# A helical minibinder for a stress responsive A/B barrel domain

The target was a stress responsive A/B barrel domain from Eubacteriales. Its site was a mostly helical surface, edged by a strand and a loop, and the binder was a 76-residue miniprotein. All structures and changes in binding described here were predicted, not measured.

Target sequence: MIRHISIFFIKEEMKSKLPELLETLKTCTENVNVTSYMTGTDCMPRPAEKVPGLPEFGDMVQVIDFVDRKEAEQYPTHPAHQKLMQEIGYAVDKVVAIDVEG

Starting binder: SEEYVEAAREVAETFNEVFPEWTIRVDEDGRFLLLEASSSSRAAYVLDFHLGKLAHKYGMPEEIAEFMREVGERLN

The binder's second helix supplied most of the starting interface. Its Y45 nestled among target H4, Y75, P76 and H81, D48 hydrogen-bonded to H81, and F49 lay against M85 and V92. From the third helix, binder M68 rested on target Q82.

Each mutant was compared with the incumbent, the best design up to that point. All changes were made in the binder.

## L33R+Y45W

L33R+Y45W ranked far worse, and no reliable complex emerged. Tryptophan may have been too large for the niche by target H4 and H81, while arginine put a charge on a strand with no steady target contact, possibly disturbing the fold. Either could have been responsible.

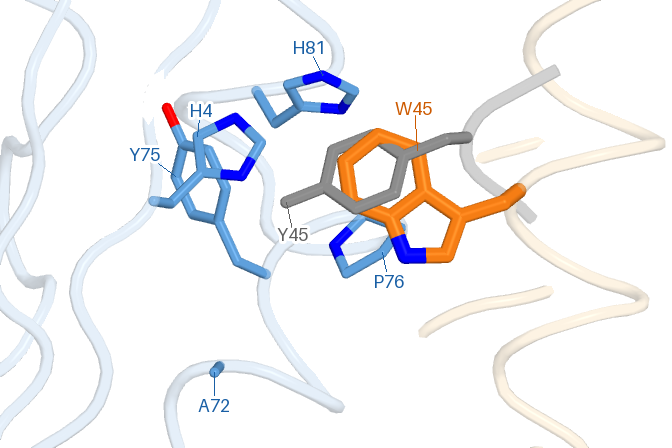
Y45W near target H4, Y75, P76 and H81, with the old side chain gray, the new one orange and target residues blue. Dashes in these pictures mark polar contacts in a single prediction; the text counts only contacts that most of the models share.

## Y45D+P61I

Y45D+P61I was computed to be strongly unfavorable, leaving the binding mode uncertain. Aspartate offered a short, charged group where a ring had packed. P61, in the third helix, had hydrogen-bonded to target Q86 through its backbone, and isoleucine may have altered that geometry.

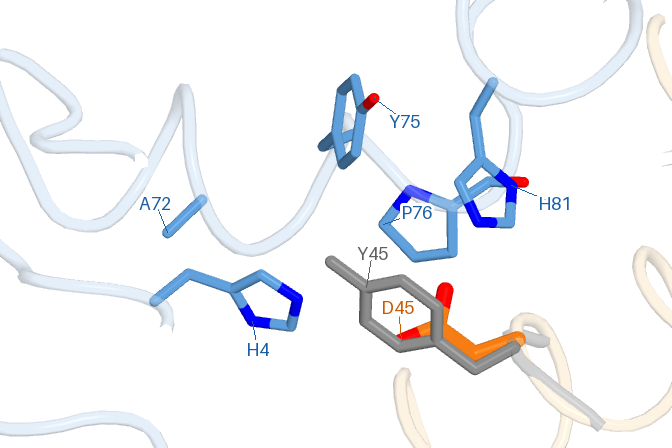
Y45D laid onto the earlier design's pose, beside target H4, Y75, P76 and H81.

## V18T

V18T was predicted to bind better and became the incumbent. Neither residue at this first-helix position touched the target steadily, although binder K53 gained packing against target Y90. The benefit of replacing a methyl with a hydroxyl was presumably indirect.

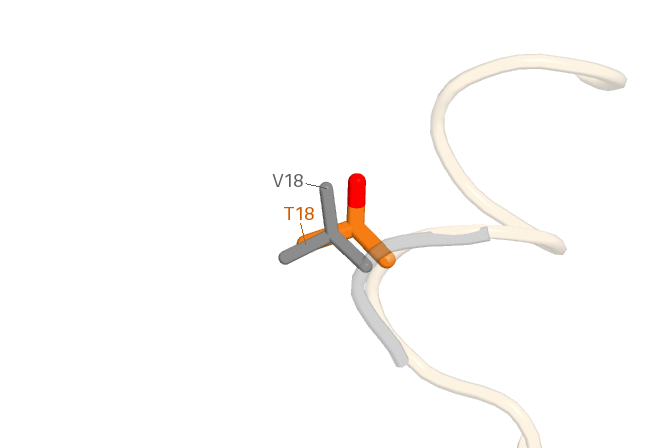
V18T, with no target residue close enough to be drawn.

## D48F+P61H

D48F+P61H ranked far lower and could not be placed with confidence. D48 had hydrogen-bonded to target H81 and the backbone of Q82. A phenyl ring could make neither bond and may have crowded the site, though the loss of proline could also have contributed.

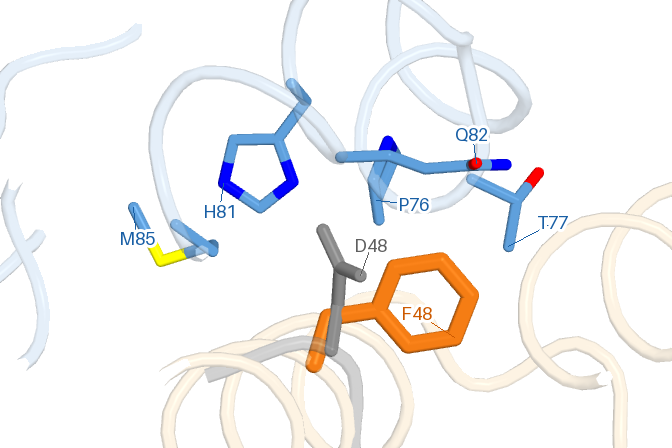
D48F beside target H81, Q82 and M85.

## Y45F

Y45F was predicted to bind much worse, with no dependable pose. Only the hydroxyl was removed from the ring beside target H4 and H81. That suggested a useful polar role, although no hydrogen bond had been identified for it.

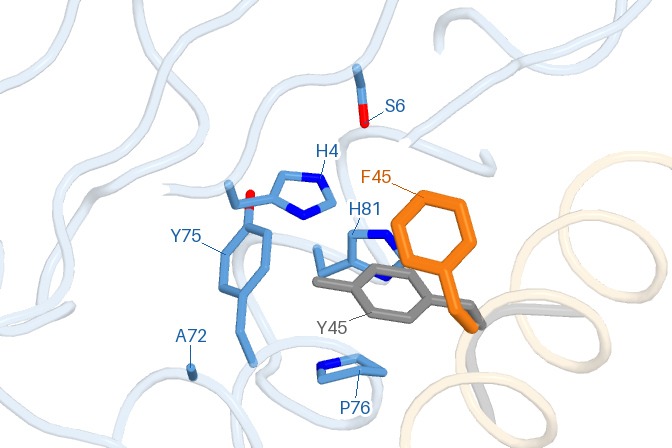
Y45F among target H4, S6, Y75, P76 and H81.

## Y45F+G52S

Y45F+G52S also ranked far worse and lacked a credible placement. G52, in the second helix, had only grazed target M85 and Q86, where serine might have needed more room. Since Y45F alone had fared badly, little could be inferred about the serine.

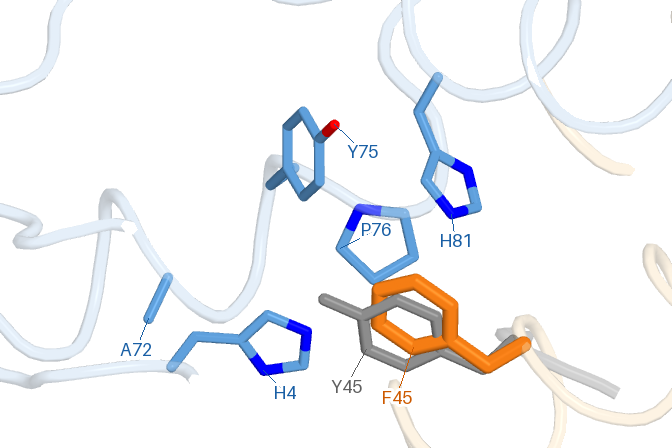
Y45F near target H4, Y75, P76 and H81.

## M68L

M68L was computed to be highly unfavorable, and the complex became uncertain. Methionine had leaned on target Q82. Leucine is similarly hydrophobic but shorter and branched, so reach and flexibility probably mattered.

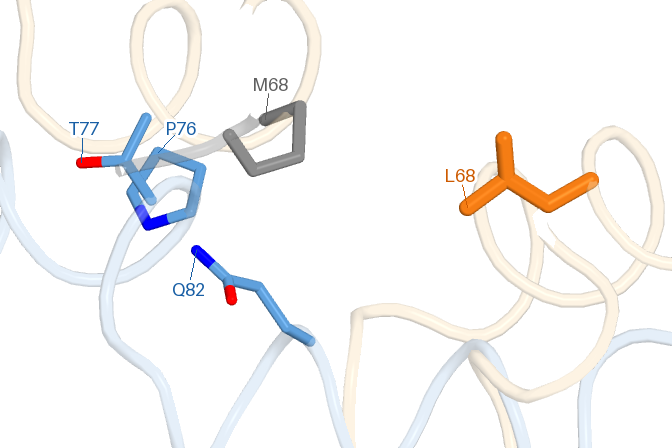
M68L laid onto the earlier design's pose, near target P76, T77 and Q82.

## F49L

With F49L the design ranked far lower and had no trustworthy pose. The phenyl ring had covered target M85 and V92, a nonpolar patch that the smaller leucine probably filled less well.

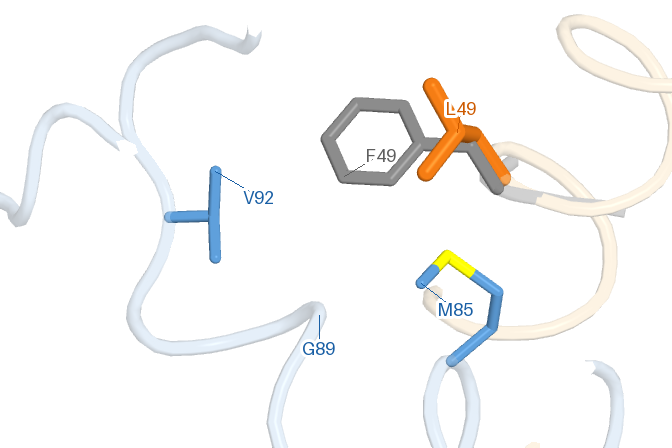
F49L laid onto the earlier design's pose, facing target M85, G89 and V92.

## D48S+H50E

D48S+H50E was predicted to bind far better, and both changes joined V18T in the incumbent. Serine kept the hydrogen bond to target H81 but shed aspartate's other contacts, while position 50 had no steady target contact before or after. Binder F49 gained target G89 and M68 gained T77, though K53 lost Y90.

A smaller, neutral residue at 48 may have let the helices settle more closely, but its contribution was not separated from that of E50.

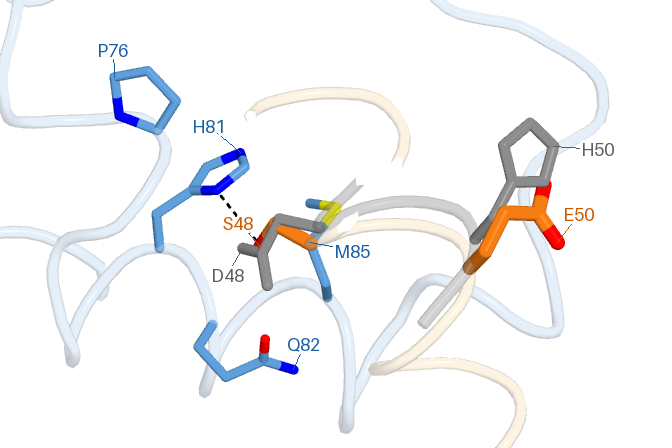
D48S+H50E, shown with target P76, H81, Q82 and M85.

## S48I+F49V

S48I+F49V ranked much worse, without a convincing complex. Isoleucine could not hydrogen-bond to target H81, and valine was probably too short to span M85, G89 and V92. Both are also beta-branched, which helices accommodate poorly.

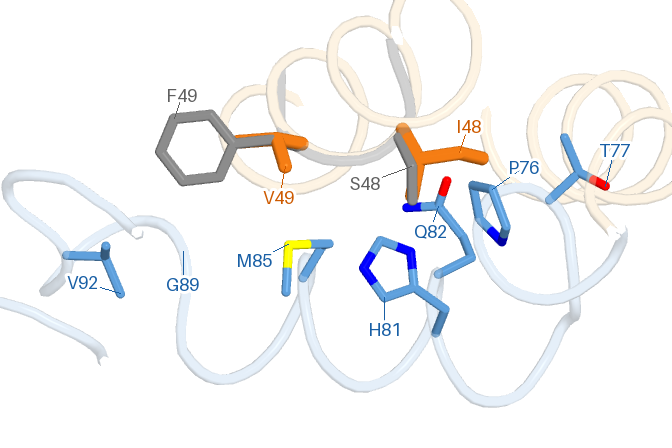
S48I+F49V laid onto the earlier design's pose, near target H81, M85, G89 and V92.

## E21R+L75V

E21R+L75V ranked higher, and the pair was carried forward. Loop position 21 stayed without steady target contact, and valine at the end of the third helix brushed target T77 as leucine had. Binder N76, however, gained a hydrogen bond to T77. Valine may have repositioned its neighbor, though the charge reversal at 21 could also have helped.

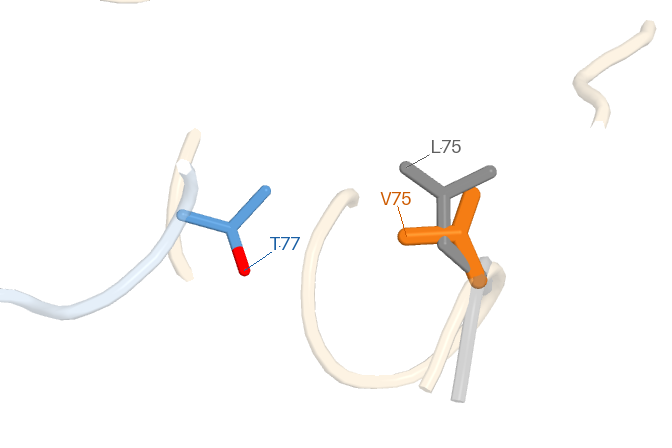
L75V beside target T77.

## M68E

M68E was predicted to bind far worse. Glutamate still touched target Q82 but lost T77. Elsewhere, binder Y45 lost target H4 and P61 lost its backbone bond to Q86, suggesting that a charge in place of methionine shifted the wider interface.

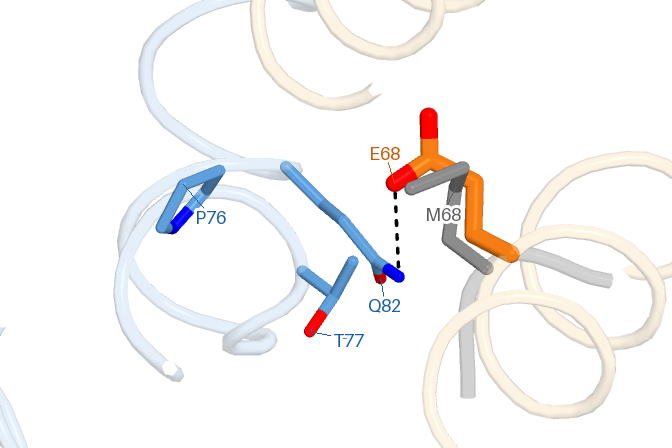
M68E near target P76, T77 and Q82.

## I64Y

I64Y was computed to be unfavorable. Like isoleucine, tyrosine only skimmed target Q82 and Q86 from the third helix. The added bulk bought no new contact, and the contacts did not explain the decline.

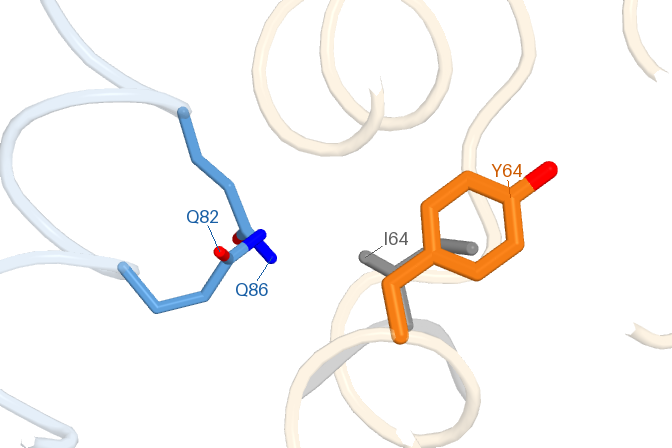
I64Y beside target Q82 and Q86.

## A55S+I64S

A55S+I64S ranked far lower, with no reliable pose. A55, in the second helix, had packed against target Q86, with I64 nearby. Two serines made this region more polar and may have weakened both packing and helix stability.

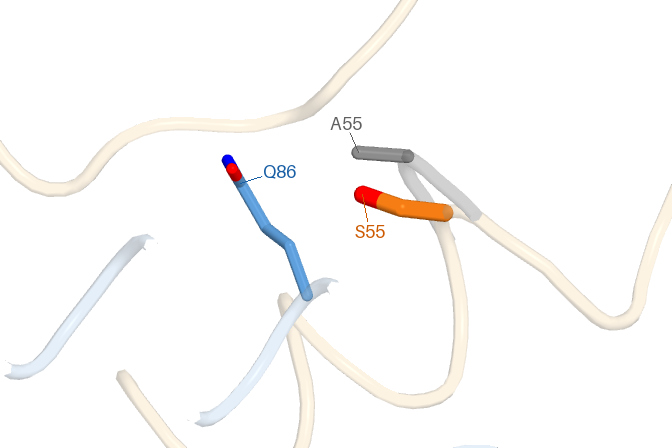
A55S beside target Q86.

## P61E+N76E

P61E+N76E was predicted to bind worse. E61 kept the backbone bond to target Q86 and added packing there. At the binder's terminus, E76 traded the hydrogen bond to target T77 for one to Q74. That exchange or the added negative charge may have outweighed the new packing.

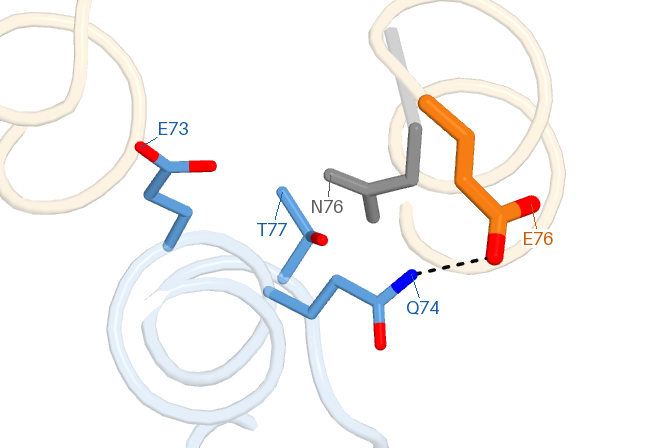
N76E near target E73, Q74 and T77.

## Y45M+L51I

Y45M+L51I ranked much lower. Methionine retained target P76 and H81 but lost H4 and Y75, and binder A44 came away from P76. Position 51 made only glancing contact with Q82 either way. The missing ring was the likelier cause, although it was not isolated.

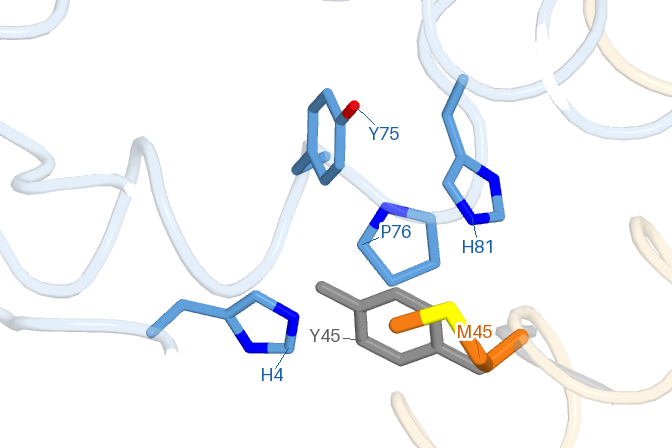
Y45M among target H4, Y75, P76 and H81.

## S41V+Y45F

S41V+Y45F was computed to be unfavorable. Valine, in the second helix, packed against target E73, whereas serine had just brushed P76. F45 kept tyrosine's packing partners, and binder S48 gained a bond to the backbone of target P76. The hydroxyl was thus dispensable for the pose in this background, and the contacts left the lower rank unexplained.

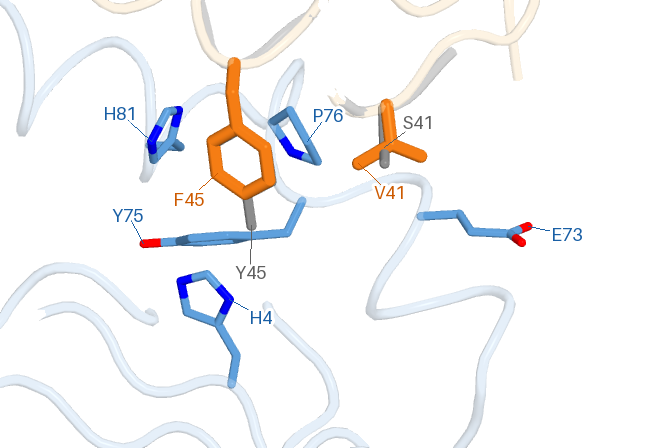
S41V+Y45F near target H4, E73, Y75, P76 and H81.

## What the target favored

The best design carried V18T+E21R+D48S+H50E+L75V. It ranked far better than the start and had a confidently predicted interface, in which binder S48 also hydrogen-bonded to target Q82 and R69 packed against P79.

Final binder: SEEYVEAAREVAETFNETFPRWTIRVDEDGRFLLLEASSSSRAAYVLSFELGKLAHKYGMPEEIAEFMREVGERVN

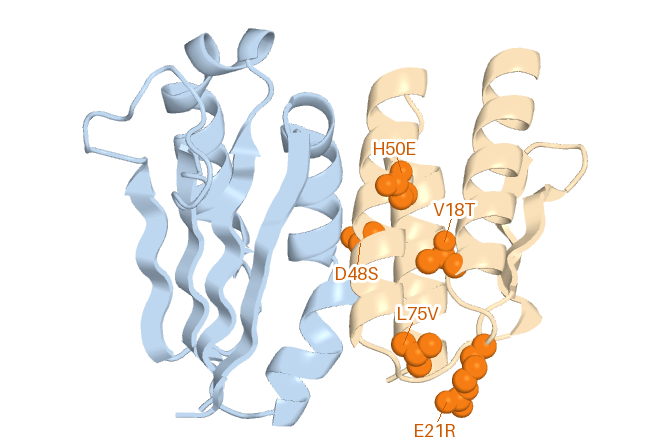
The final complex, with the target pale blue, the binder pale orange and side chains that differ from the start as orange spheres.

The predictions favored tyrosine at binder position 45 against target H4, Y75, P76 and H81, phenylalanine at 49 over M85, G89 and V92, and flexible, uncharged methionine at 68 against T77 and Q82. At 48 they favored a small hydrogen-bonding residue facing H81, with serine, introduced alongside E50, ranking best.

Around this core, the favored design kept binder A55, H56 and P61 at target Q86, and N76 bonded to T77, although these preferences were not tested singly. The predictions argued against replacing Y45, shrinking F49, branching or charging position 68, and placing tyrosine at 64. On the evidence of paired changes only, they also discouraged bulky hydrophobic residues at 48.